Q: The target is a YkgJ family cysteine cluster protein from Vibrio, and at its binding site one arginine meets a serine, a phenylalanine and acidic side chains of a 65-residue minibinder.

The target sequence is: MTPKKIDLKHKDLYGEIPHSEGCHTGCNACCGPVPITPFEAKELGLSENETTTPFNPITLMCSFSSNDGCKVYDKRPFMCRVFSSSEEPALKCPNGAISKNPLSTKRTQVLTNKYRKLQQIQIKSI

The starting binder is: SLKEAIRLYKLLAKRFDLPFMHSFYIDALDNDGDIKNAKRVARAVAKRFAKKYPDSAEEILSYLN

The predicted pose of the binder on its target:
């Protein structure tokens, strides 16, 4: 798979995720480690060998989190974008942020499985 | 880093107890060459989620055939 096609596949997945209402700057309630793809690792300035976002191993807080919010908000990995944008209870924002048109539980699983397969393809091609 | 991915994805699968998160963990075991544990976890997870997430359970089993 070419780099351009990998980029397009990520952008297509991101575009399937509805915008979350009430998510605001300064909020880090959901900021913990999440899986990432090699493409996303590069976008974040990390080694392609990284499989999660960096985090404090004691607090489990994401290293890109700050008091003013996520330092890399525009480049958030897929899982960070899905958080608060799904009806799935395990993915609900602790502070109650929610999309007006959240993904159904079934659609969430379909999209997340596509994302996981994209990660596998990239990992195996390295 | 692959051993670290296994450890972290196991933790995330317990925290976000959803089929796709366990599939990340299974993939990491498979990528590490630990096929025995990858198959064992896939069978256990598929059985546990068969009622609520039947399509995901079926997909998990298919990765090991």
């Amino acid at each position: 798979m070419t780099p351009k096609k990998i980029d397009l596949k990520h952008k297509d997945l991101y575009g399937e995720i509805p915008h979350s209402e009430g998510c605001h700057t300064g909020c880090n309630a959901c900021c913990g480690p999440v899986p990432i793809t090699p493409f996303e690792a590069k976008e974040l300035g990390l080694s392609e060998n990284e499989t999660t976002t960096p985090f404090n191993p004691i607090t489990l807080m994401c290293s890109f989190s700050s008091n003013d919010g996520c330092k890399v908000y525009d480049k958030r990995p897929f899982m960070c974008r899905v958080f608060s944008s799904s009806e799935e209870p395990a993915l609900k924002c602790p502070n109650g942020a929610i999309s007006k048109n959240p993904l159904s539980t079934k659609r969430t699983q379909v999209l997340t499985n596509k994302y996981r397969k994209l990660q596998q393809i990239q990992i195996k091609s390295i | 880093s692959l051993k670290e991915a296994i450890r972290l994805y196991k933790l995330l699968a317990k925290r976000f107890d959803l089929p796709f998160m366990h599939s990340f963990y299974i993939d990491a075991l498979d990528n590490d060459g630990d096929i025995k544990n990858a198959k064992r976890v896939a069978r256990a997870v598929a059985k546990r989620f068969a009622k609520k997430y039947p399509d995901s359970a079926e997909e998990i089993l298919s990765y090991l055939n």

How do they fit together?

A: Every structure and outcome here is computed, and no binder has been made or measured. That arginine, target R116, faces binder helices 2 and 4, while binder helix 1 lies against target loop residues P33, P35, T51, T52 and F55. Each variant is built on and compared with the incumbent, the best design so far.

Q: Is the S23→E, F24→Y variant a better binder than the start?

A: No, they are predicted to be on par, so the start remains the incumbent. On helix 2, E23 turns packing against target R116 into a salt bridge. Y24 adds a hydrogen bond to target Q119 but leaves target Y115, so gains and losses may cancel.

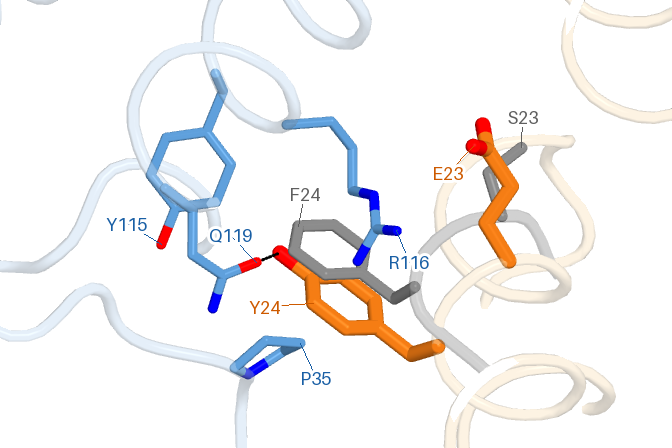
F24→Y and S23→E, with old side chains gray, new ones orange, and target P35, Y115, R116 and Q119 blue. Here and below, any dashes link polar atoms that lie close in one sampled model; a bond that most other predictions lack is treated as absent in the text.

Q: I worry that L8→I with E59→Y might wreck binding. Should I?

A: No, predicted binding improves, and this becomes the incumbent. On helix 1, I8 keeps target F55 and trades target T52 for L60. On helix 4, Y59 gives up salt bridges to target R116 and K117, instead packing against target Q109 and hydrogen-bonding to R116. Tyrosine's ring and hydroxyl may suit this polar helix face, but the binder also shifts, and neither mutation is isolated.

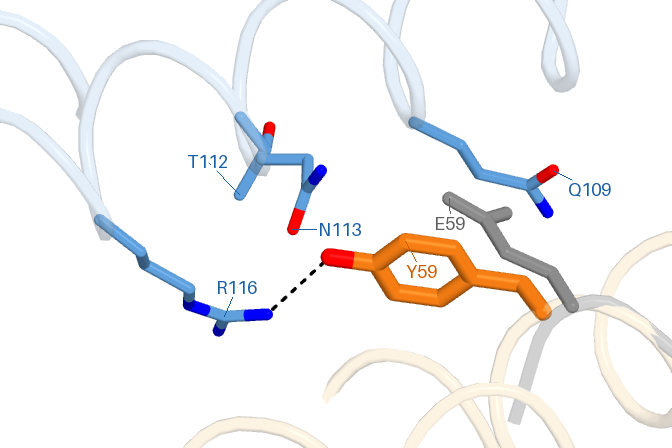
E59→Y near target Q109, T112, N113 and R116, with the old binder laid onto the new pose.

Q: True or false: E4→K with V41→Q strengthens binding.

A: False; computed binding is essentially unchanged, and the incumbent stays. K4 on helix 1 reaches target F55, where the glutamate had no lasting partner. Position 41 on helix 3 makes no stable contact either way.

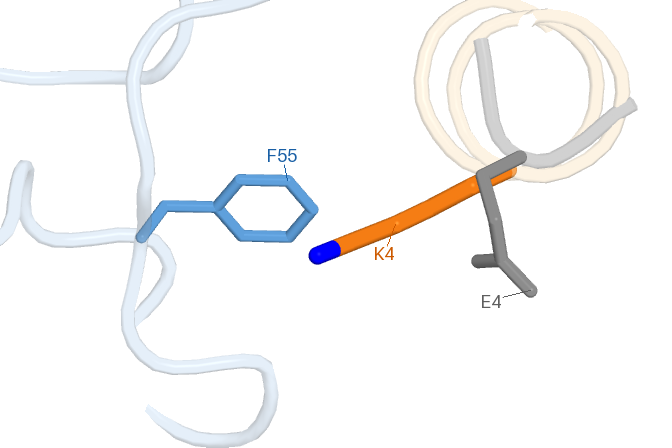
E4→K beside target F55.

Q: Is L11→F, D30→K, L61→K worth synthesizing for tighter binding?

A: No, it is expected to bind worse. On helix 1, F11 rests against target L60, which the leucine only grazed, and neither lysine engages the target. The binder shifts, parting I8 from target L60 and F20 from target M79, perhaps to accommodate the larger ring.

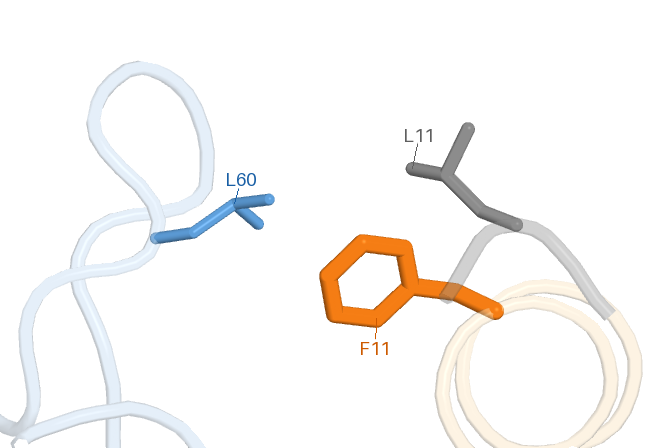
L11→F beside target L60.

Q: Does Y53→T with D55→H make a better binder than the incumbent?

A: No, a far poorer one is predicted. In the incumbent, loop residue Y53 brushes target P89, and D55 on helix 4 forms a salt bridge with target K106. Losing the ring or the charge could matter, but the variant cannot be placed reliably, so its contacts are unknown.

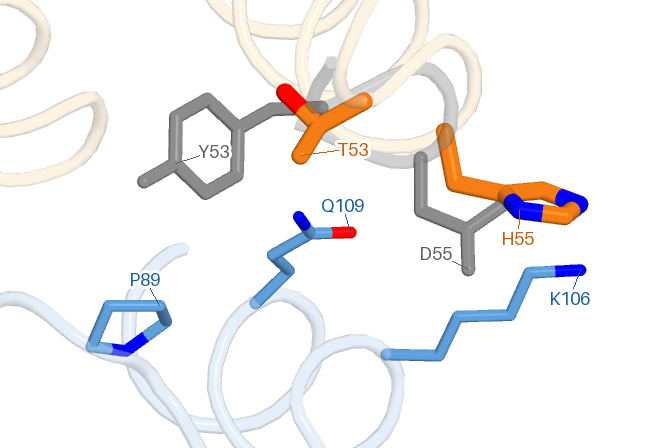
D55→H and Y53→T laid onto the earlier pose, near target P89, K106 and Q109.

Q: Should I worry about Y9→L, F20→L and D55→E together?

A: Yes, binding is predicted to worsen sharply, with no dependable pose. The incumbent's Y9 lies against target P35, and its F20 on helix 2 nestles among target M79, E88, A90, L91, T108 and T112. Leucines may fill these spaces poorly, though lengthening D55 could also disturb its pairing with target K106.

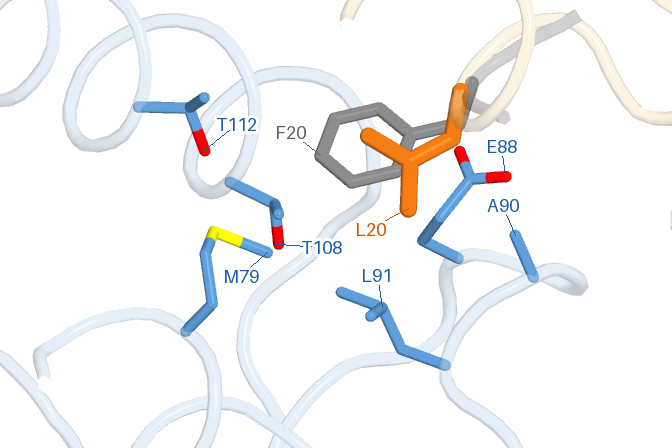
F20→L laid onto the earlier pose, among target M79, E88, A90, L91, T108 and T112.

Q: True or false: F20→W, F24→V, D27→A tightens binding.

A: False; modelled binding is much weaker, and the placement is uncertain. These helix 2 mutations enlarge F20, remove the ring lying on target P35 and M79, and delete a salt bridge to target R116. Crowding, lost packing or lost charge could each contribute.

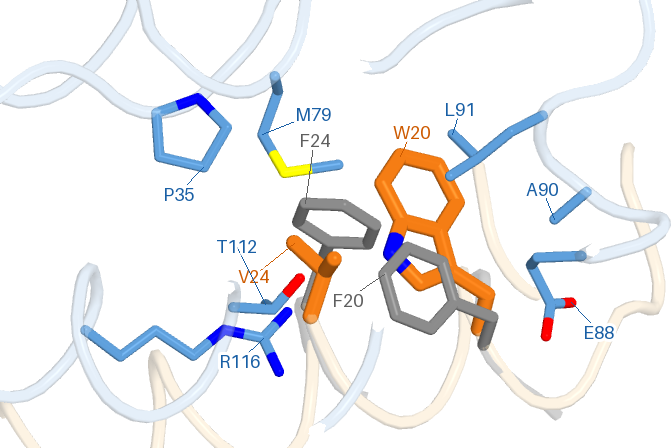
F20→W and F24→V laid onto the earlier pose, near target P35, M79, L91 and R116.

Q: Would L2→M, F20→M, D27→Q be worth making?

A: No, it is predicted to bind far worse. M20 keeps target M79 and L91 but loses the ring's other partners, and Q27 touches target R116 without the salt bridge. Binder position 2 stays marginal. A flexible chain and a neutral amide seem poor substitutes for a ring and a charge.

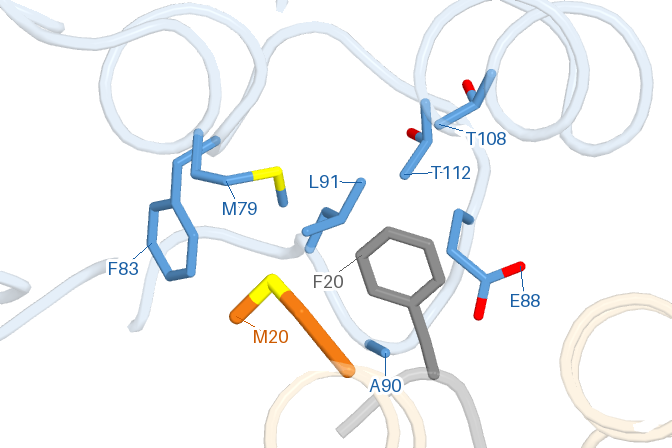
F20→M among target M79, F83, E88, A90, L91, T108 and T112.

Q: Is S23→E, D30→K, L61→K better than the incumbent?

A: Yes, it is the better binder by prediction and becomes the incumbent. E23 replaces a hydrogen bond to target R116 with a salt bridge, while neither lysine holds a target contact. The binder shifts, restoring Y9's hydrogen bond to the backbone of target T51. Charge pairing plausibly helps, but E23 brought no net gain alongside F24→Y, so its value may depend on context.

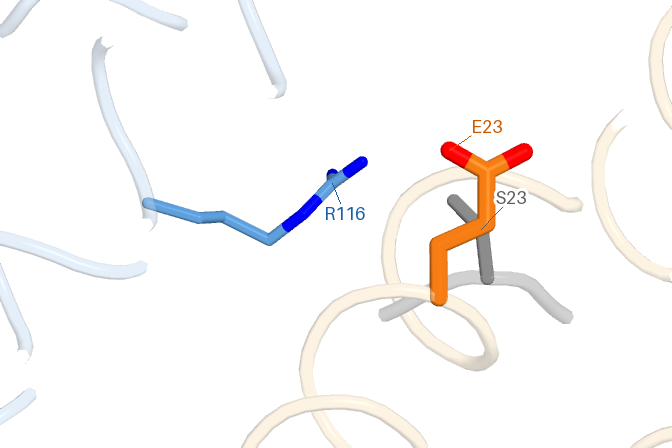
S23→E beside target R116.

Q: Could S56→L with Y59→H damage binding?

A: Yes, binding is predicted to worsen. On helix 4, L56 cannot make serine's hydrogen bond to target E88. H59 retains target Q109 and N113 but drops the bond to target R116, possibly because histidine has a shorter reach.

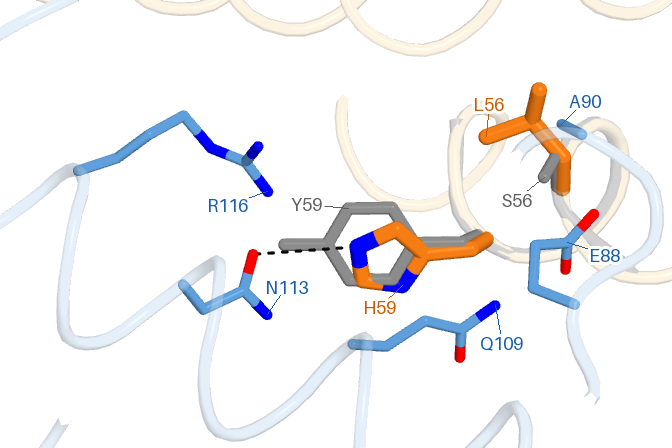
Y59→H and S56→L near target E88, A90, Q109, N113 and R116.

Q: True or false: Y9→F with L18→K strengthens binding.

A: False; computed binding gets weaker. F9 still lies against target P35, T51 and T52, but without a hydroxyl it loses the hydrogen bonds to the target's T51 backbone and Q119. Binder loop position 18 only skims target A90 either way, so the hydroxyl is the likelier cause.

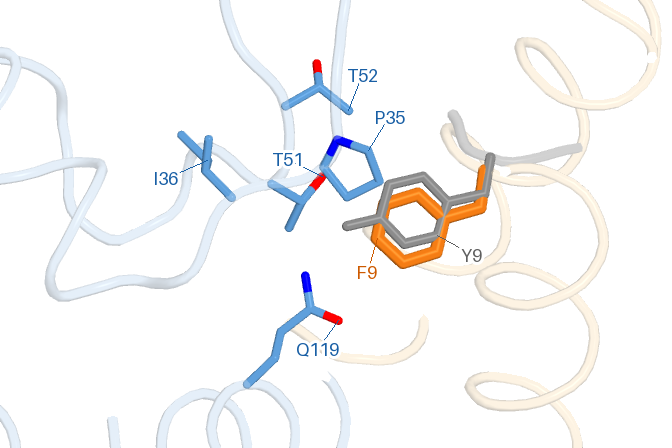
Y9→F among target P35, I36, T51, T52 and Q119.

Q: If I want tighter binding, should I synthesize R15→Y with Y63→E?

A: No, it is expected to bind worse. Y15 on helix 1 meets target L60 as the arginine did. E63 turns a faint contact with target R116 into a salt bridge, but Y59 loses its bond to that arginine and F24 leaves target T112. Binder side chains may be competing for R116.

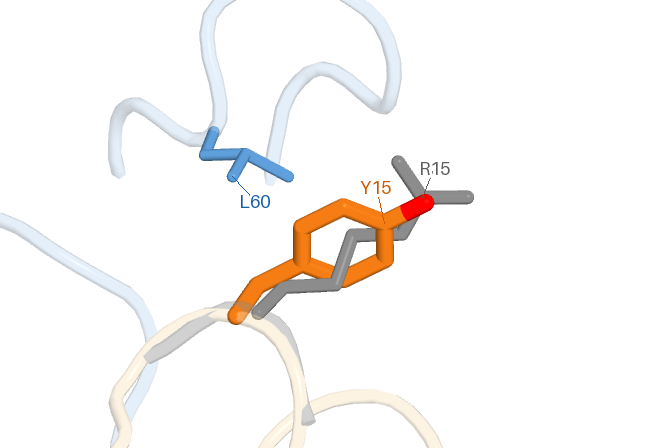
R15→Y beside target L60.

Q: Does F20→I with F24→M beat the incumbent?

A: No, it is a far poorer binder in the predictions. I20 leaves target M79 for T112, Y115 and R116, which F24 used to cover, and M24 keeps only target P35. Y9 also loses its bond to target T51. Hydrophobicity alone seems insufficient without the rings' shape.

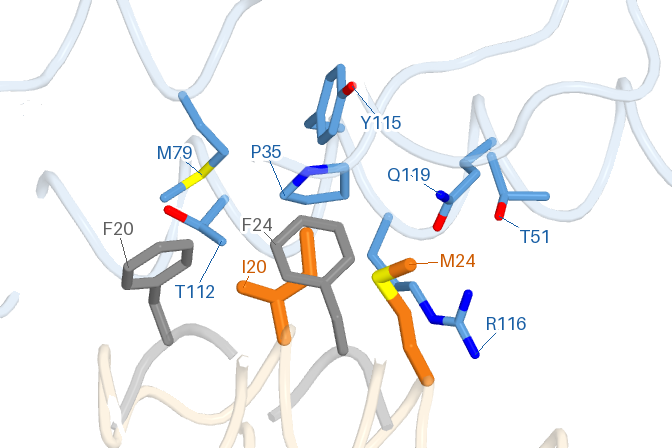
F24→M and F20→I near target P35, M79, T112, Y115 and R116.

Q: Is L12→V, F24→A, Y53→D cause for worry?

A: Yes, predicted binding falls steeply, and no trustworthy pose emerges. In the incumbent, L12 covers target P33 and F55, F24 spans target P35, M79 and the helix bearing R116, and Y53 now rests on target P89 and A90. Shrinking them all presumably strips away nonpolar packing.

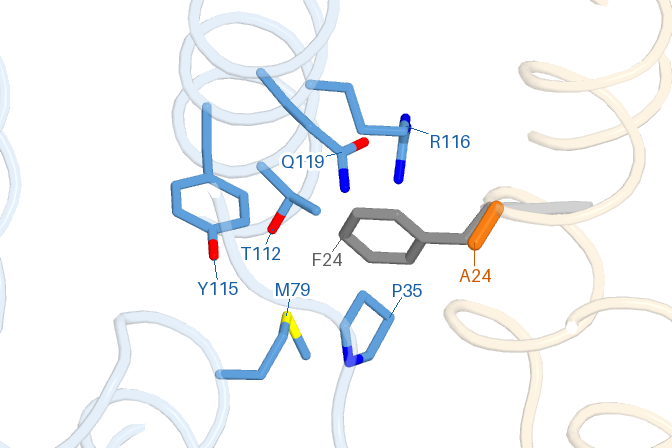
F24→A laid onto the earlier pose, near target P35, M79, T112, Y115 and R116.

Q: True or false: L18→M with Y59→T improves binding.

A: False; modelled binding is far weaker. M18 gains packing against target E88, A90 and L91, but the short T59 loses target Q109, N113 and R116, and S56 loses its bond to target E88. The helix 4 losses appear to outweigh the loop's gain.

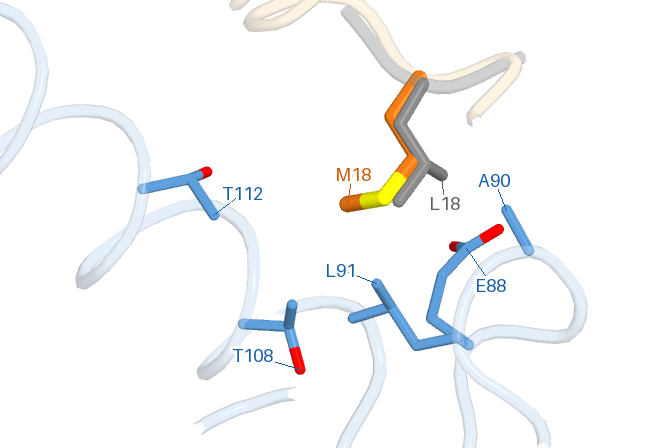
L18→M near target E88, A90 and L91, with the old binder laid onto the new pose.

Q: Is P19→R, E23→I, Y53→L worth synthesizing?

A: No, it is expected to bind far worse, and its position on the target is unresolved. It removes the proline against target A90, the salt bridge to target R116 and the ring on target P89 and A90. Proline may also help start helix 2, but these effects cannot be separated.

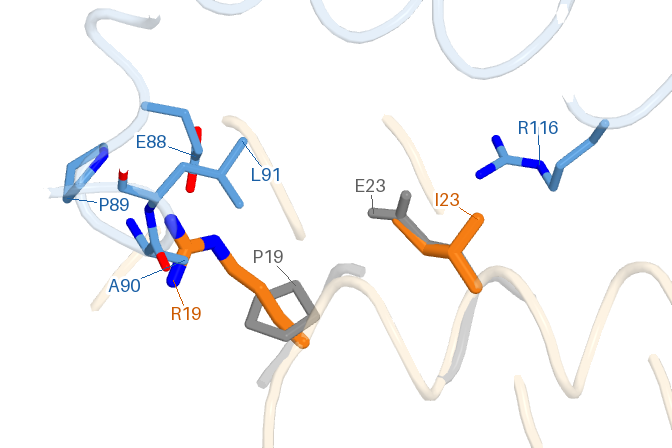
P19→R and E23→I laid onto the earlier pose, near target P89, A90 and R116.

Q: Which design is best overall?

A: The incumbent carrying L8→I, S23→E, D30→K, E59→Y and L61→K. It is predicted to bind far better than the start, with a confidently modelled interface.

Its sequence is: SLKEAIRIYKLLAKRFDLPFMHEFYIDALKNDGDIKNAKRVARAVAKRFAKKYPDSAEYIKSYLN

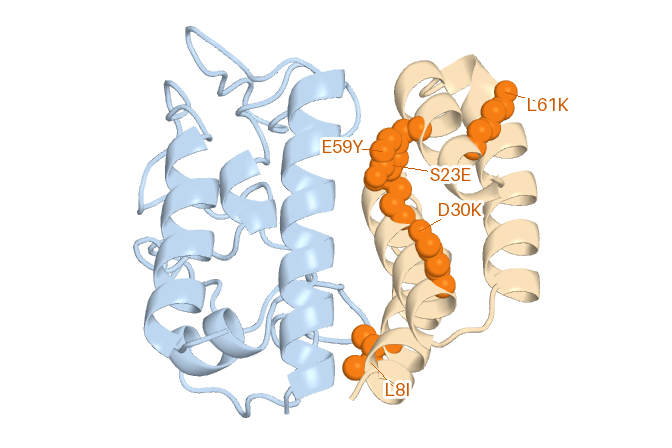
The final complex, with the target pale blue, the binder pale orange and side chains that differ from the start as orange spheres.

Q: What does this target want from a binder?

A: The predictions favor an aromatic core, with F20 against target M79 and F24 across target P35, M79, T112, Y115 and R116. Beside it, L12 covers target P33 and F55, and Y53 covers target P89 and A90. They favor tyrosines where packing and hydrogen bonding combine: Y9 at target T51 and Q119, and Y59 at target Q109, N113 and R116. Acidic E23 pairs with target R116, and small, polar S56 with target E88.

They disfavor variants that replace the rings at binder positions 20, 24 or 53 with nonaromatic side chains, shorten Y59 or remove Y9's hydroxyl. Extra contacts at positions 4, 11, 18 and 63 come with no predicted gain. Because every variant combines mutations, each single-position preference remains an inference.